Designing a minibinder against an archaeal SCP2 domain

An arginine on a target helix, ringed by acidic side chains from the starting binder, is the landmark of this site. The target is an archaeal SCP2 domain-containing protein, and the binder has 75 residues. All structures and binding outcomes here come from a model, and none has been measured.

Target: MSEIKLKFPTEEWMARFVDELNKNEIYKEAAKDWEGDMILVVNAGPGVEKDVAVYMDLWHGQCRNWSMLPDRNAKKAEFVIEGQFKNWIKVISGEMDPVRALLGRKLKITGNMMKILRYASASTEFAKNARRVPTEMPAP

Starting binder: SEESEESEERFILRIMRLIEELAEEEGAEEGLEEVLEDLARMVEEDPEIPEYLKEEFRDFMERMMREVEEREEEQ

Predicted complex (target, then binder):
Amino acid sequence: MSEIKLKFPTEEWMARFVDELNKNEIYKEAAKDWEGDMILVVNAGPGVEKDVAVYMDLWHGQCRNWSMLPDRNAKKAEFVIEGQFKNWIKVISGEMDPVRALLGRKLKITGNMMKILRYASASTEFAKNARRVPTEMPAP
Amino acid sequence: SEESEESEERFILRIMRLIEELAEEEGAEEGLEEVLEDLARMVEEDPEIPEYLKEEFRDFMERMMREVEEREEEQ
Repeated sequence: MSEIKLKFPTEEWMARFVDELNKNEIYKEAAKDWEGDMILVVNAGPGVEKDVAVYMDLWHGQCRNWSMLPDRNAKKAEFVIEGQFKNWIKVISGEMDPVRALLGRKLKITGNMMKILRYASASTEFAKNARRVPTEMPAP
Repeated sequence: SEESEESEERFILRIMRLIEELAEEEGAEEGLEEVLEDLARMVEEDPEIPEYLKEEFRDFMERMMREVEEREEEQ
């Protein structure tokens, strides 16, 4: 069984993530009423040389549009969620729940945090979707 | 409506439980007060949350802030 592992947070990784998300029936149900776009940012630092910013238009359990942004200011979105590479790795591996990461300040949110908290199960499944992507994990 | 109030009650209870779990975690205590203050403000300002739930959340947050302060004084 040969499966090419993808590096987070490359464009190839995000493309597979979105493809899996749009097939994810658990996310579809949990986020069926969600309407809101966001920019996800992996802050420059250990693990990544420059900020990586990804725009995602999330609507009724689907990602309708997405793109790698040249920088976080290239688009406006209802939410910006950002953090260091190590914290994002913990979230995509399942070590850290995304809602707890926000409350514990491992990820920072700009936007109405209450709306995200009201959709906690959608947020959790969004992060769990990363485990559907064959990922080259960094060494511990 | 009754369904909306029950939904808001479950939401508030879930947040309270998450806060309690975070407060018990070592290494998360620094900066937790700022998050708690932000959440308290957001709950107070949210028009969908009934007043009785705002009162319950307010009492909960006062208790949590005292517990955090007491742990800091013991160090």

That arginine is R118, initially paired with the binder's E8, D46 and E48. The target also offers a nonpolar patch (L103, M113, M114, L117) and further positive charges (R100, R105, K106). Below, residues numbered 97 or higher belong to the target, and the rest to the binder. Each variant is built on and compared with the current lead, beginning with the starting binder.

Variant 1. Incorporating V to A at position 35 and M to A at position 42 is predicted to boost affinity. Both sit in helix 2. Position 35 gives up L103 but keeps R105, while position 42 gives up M113 but keeps M114. D46 gains contact with M114, and G31 loses its backbone hydrogen bond to R105. Smaller side chains may let the helix settle more comfortably. Both mutations are carried forward.

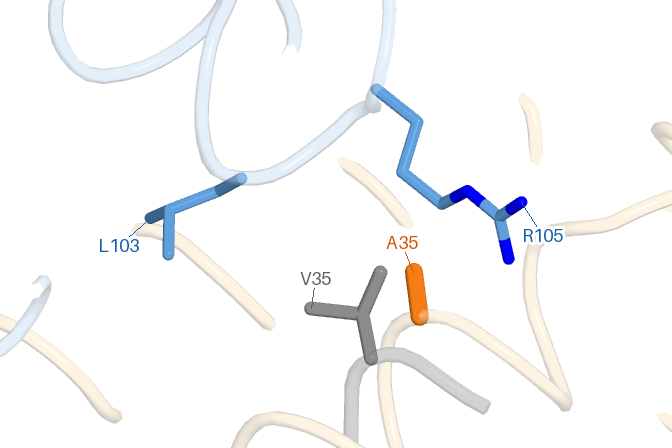
V to A at position 35 beside L103 and R105, with the old side chain gray, the new one orange and target residues blue. Each close-up shows one of several predicted models, with close polar atoms joined by dashes; some don't hold up in repeat predictions, and the text doesn't count them.

Variant 2. With I to S at position 15 and L to F at position 22, both in helix 1, predicted affinity is lower. Serine only grazes L117, where isoleucine packed. Phenylalanine keeps R100 and L103 and adds G104, but E48 loses its salt bridge to R118. Contacts gained by A35 and L39 apparently do not compensate.

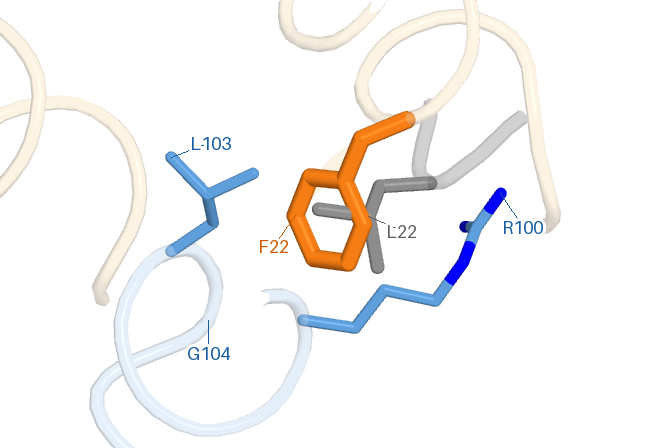
L to F at position 22, with R100, L103 and G104.

Variant 3. Our calculations indicate that E to I at position 8 and L to E at position 18 strongly disfavor complex formation. Isoleucine cannot maintain the salt bridge to R118. E18 forms one with R100, but also places a charge against nonpolar L103. Either change in helix 1 could be costly.

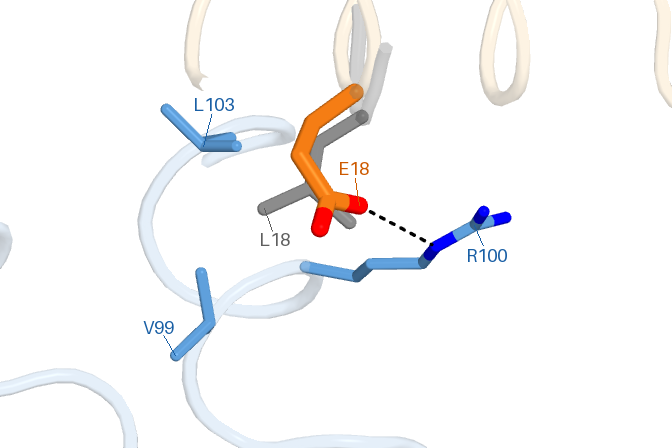
L to E at position 18, with V99, R100 and L103.

Variant 4. Introducing L to M at position 18 and E to Y at position 26 should leave modelled affinity about the same. Flexible methionine keeps L103 and reaches V99, while I15 slips off L117, perhaps an even trade. Loop position 26 goes from brushing K106 to no stable contact. The current lead stays.

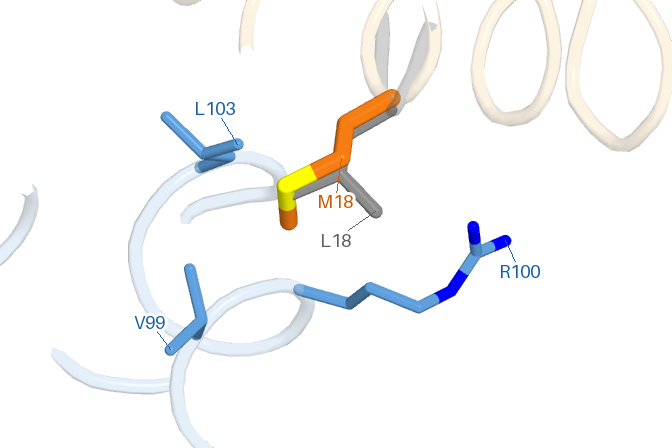
L to M at position 18, with V99, R100 and L103.

Variant 5. The variant with E to D at position 29 and D to H at position 38 has much lower computed affinity. The shorter loop acid still pairs with K106. H38, in helix 2, rests on M113, and D46 loses M114. Removing negative charge near R105 may hurt, but D38 hardly touched it, so the contacts explain little.

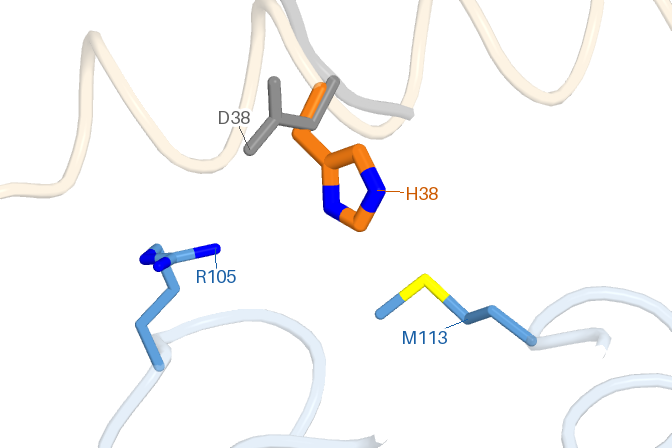
D to H at position 38, with R105 and M113.

Variant 6. Calculations suggest that E to R at position 34 and D to M at position 46 strongly disfavor binding. The model cannot place this binder reliably, so its contacts are unknown. E34 in helix 2 paired with R105, and D46 in the following loop with R118. Reversing one charge and erasing the other plausibly spoils both attractions.

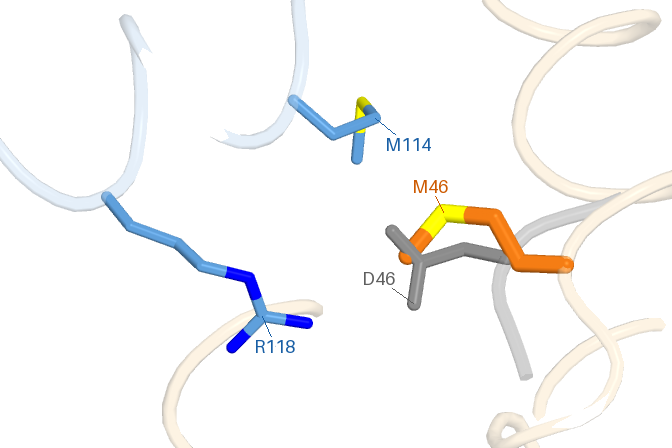
D to M at position 46, with M114 and R118.

Variant 7. Incorporating E to Y at position 25 and D to A at position 46 is expected to reduce affinity sharply. Tyrosine, in helix 1, barely reaches R100, the glutamate's former partner. Alanine loses R118 and only skims M114. Neither neutral side chain can replace a salt bridge.

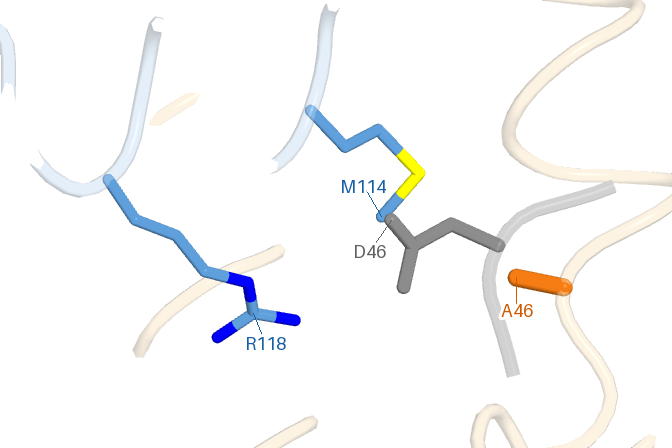
D to A at position 46, with M114 and R118.

Variant 8. With V to F at position 43 and D to I at position 46, predicted affinity is far lower, and no dependable binding arrangement emerges. Both original residues lay against M114. The larger ring in helix 2 may crowd that methionine, while isoleucine offers R118 no countercharge.

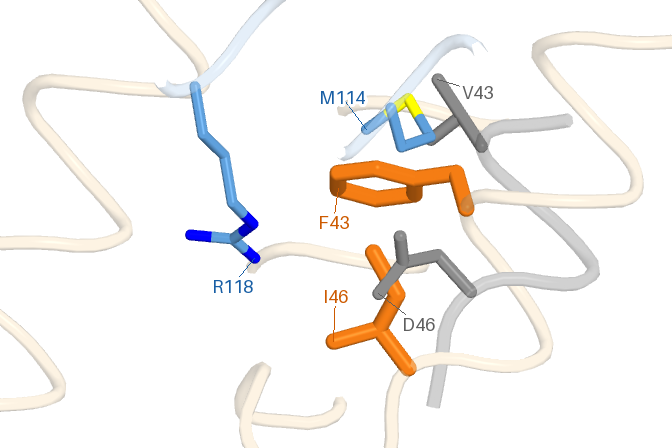
D to I at position 46 and V to F at position 43, with M114 and R118.

Variant 9. Our calculations indicate that E to R at position 8 and L to M at position 22 weigh heavily against complex formation. Methionine preserves leucine's packing on R100 and L103. R8, however, puts a positive charge beside R118 where a salt bridge stood, making repulsion the likelier cause.

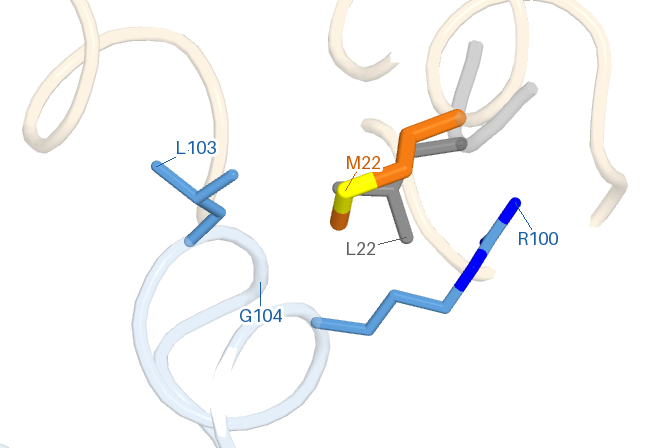
L to M at position 22, with R100, L103 and G104.

Variant 10. Combining E to V at position 29 with D to A at position 46 is predicted to reduce affinity. Neither loop position retains a stable target contact. The salt bridges to K106 and R118 disappear, as does the packing of D46 on M114.

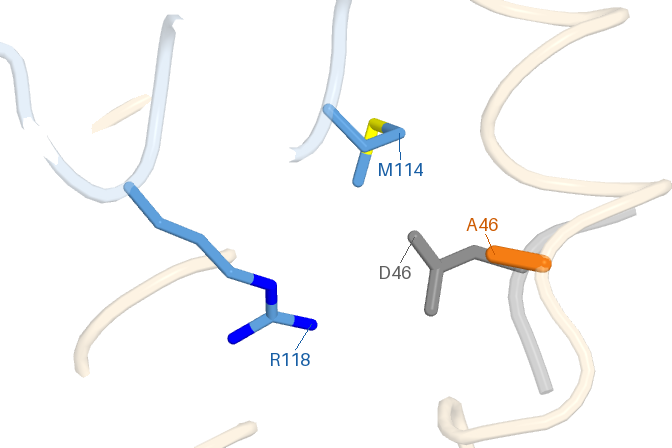
D to A at position 46, with M114 and R118.

Variant 11. For E to Q at position 21 with D to A at position 46, modelled affinity is much lower. Glutamine, in helix 1, resembles glutamate without the charge, and it lets go of R100. A46 again disengages. The drop exceeds that of variant 10, hinting that E21 matters more than E29.

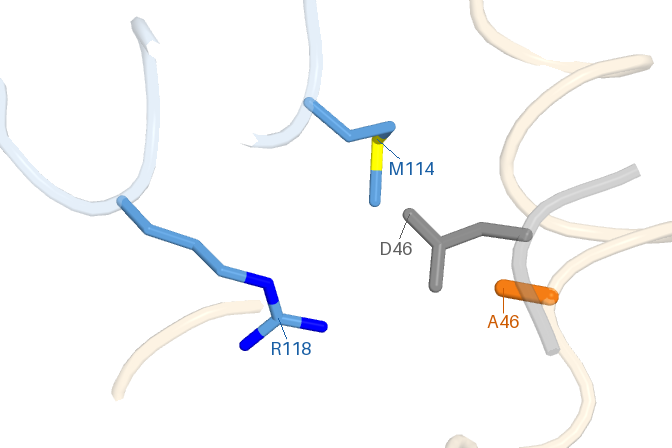
D to A at position 46, with M114 and R118.

Variant 12. The calculations show F to W at position 11 and L to Q at position 22 strongly disfavoring the complex, with no trustworthy placement of the binder. In helix 1, F11 lay against M114, L117 and R118, where tryptophan may be too large. Polar glutamine may also be a poor substitute for leucine against L103.

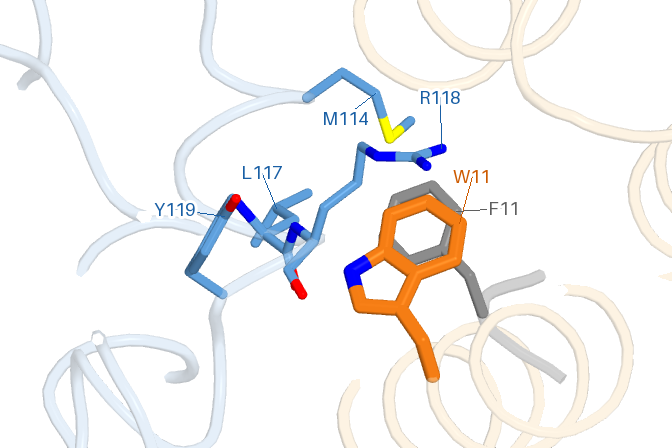
F to W at position 11, with M114, L117, R118 and Y119.

Variant 13. Incorporating F to L at position 11 and E to Q at position 48 is predicted to boost affinity. Leucine releases M114 but keeps L117 and R118. Q48, in the loop, packs against R118 without a salt bridge. Perhaps leucine fits better, or E8 and D46 already supply enough negative charge. Both mutations enter the current lead.

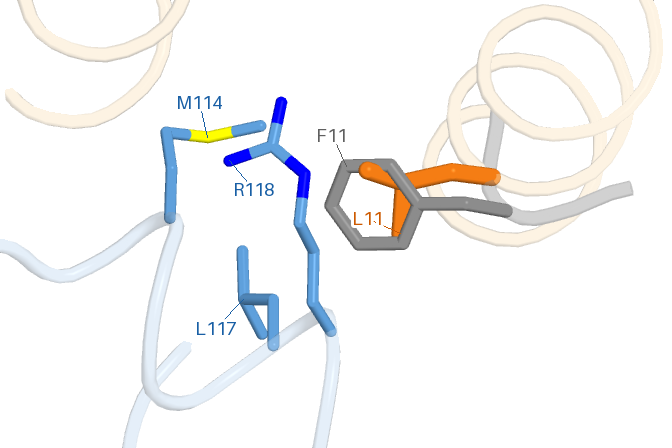
F to L at position 11, with M114, L117 and R118.

Variant 14. With A to W at position 35 and I to Y at position 49, computed affinity is far lower, and the binder's position becomes uncertain. A35 sat against R105, where a large ring may not fit. Loop residue I49 only brushed M114 and R118, and its share of the loss is unclear.

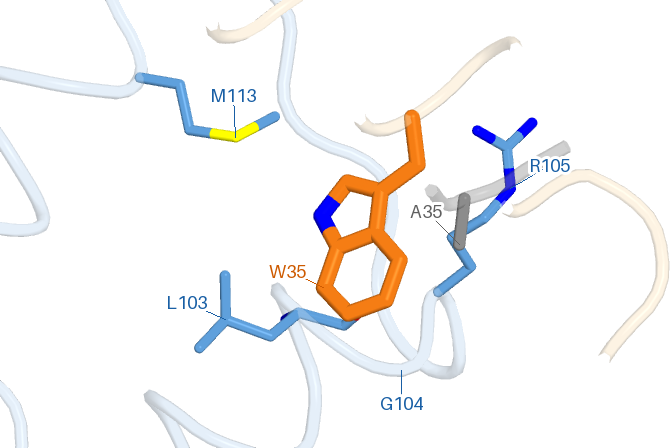
A to W at position 35, with L103, G104, R105 and M113.

Variant 15. Our calculations indicate that L to N at position 11 and I to Y at position 49 strongly disfavor binding. Polar asparagine keeps R118 but loses nonpolar L117. Y49 hydrogen bonds to R118, yet packing shifts elsewhere and E21 loses R100. The new bond seemingly cannot offset this rearrangement.

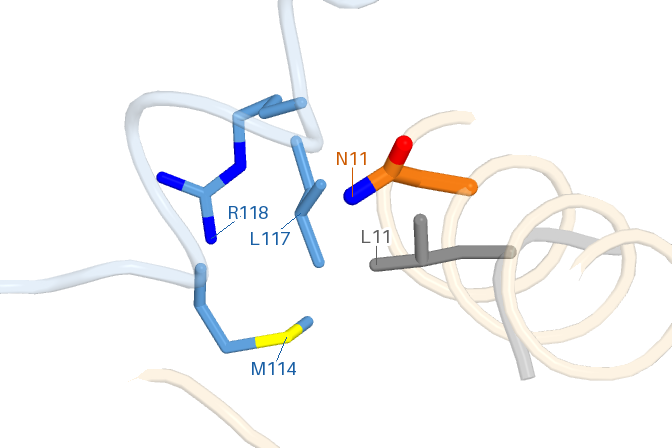
L to N at position 11, with M114, L117 and R118.

Variant 16. Introducing L to Q at position 18 and I to V at position 19 is expected to boost affinity. In helix 1, glutamine still packs on L103, without the charge tried in variant 3. Position 19 has no lasting target contact before or after, and A35 gains G104. These small changes do not clearly explain the gain. Both mutations are kept.

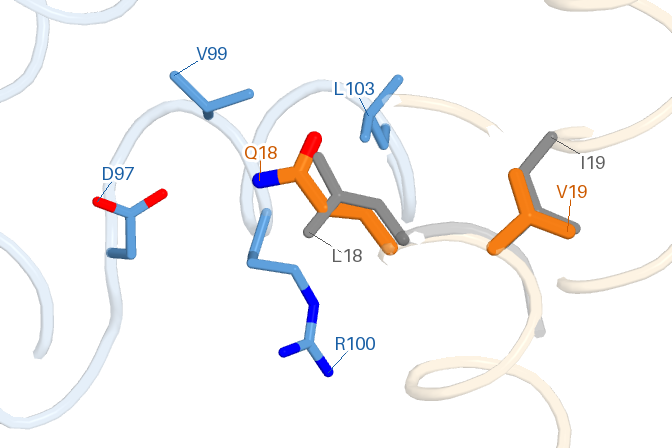
L to Q at position 18 and I to V at position 19, with D97, V99, R100 and L103.

Variant 16 is the best design overall, combining its mutations with those of variants 1 and 13. It is predicted to bind far better than the starting binder, with a confidently modelled interface.

Final binder: SEESEESEERLILRIMRQVEELAEEEGAEEGLEEALEDLARAVEEDPQIPEYLKEEFRDFMERMMREVEEREEEQ

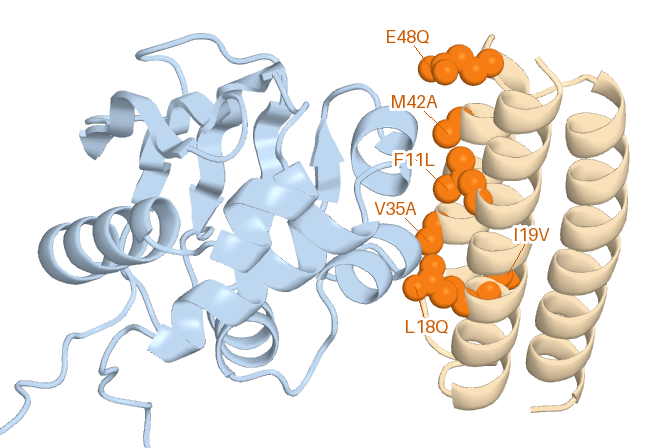
The final complex, with the target pale blue, the binder pale orange and side chains that differ from the start as orange spheres.

The predictions favor acidic residues surrounding a compact, largely nonpolar center. E8 and D46 pair with R118, E21 and E25 with R100, E34 and D38 with R105, and E29 with K106. R14 adds a hydrogen bond to the backbone of L117. In the center, the favored design has leucine at 11 against L117, leucines at 22 and 39 against L103, valine at 43 against M114, and small alanines at 35 and 42. Neutral glutamine is accommodated at 18 and 48.

The predictions argue against removing or reversing the pairing acids, especially D46, whose replacement accompanied a loss every time. They also discourage tryptophan at 11 or 35, aromatic rings at 43 or 49, and small polar residues at 11 or 15. Because every variant carries two mutations, these preferences for individual positions remain inferences.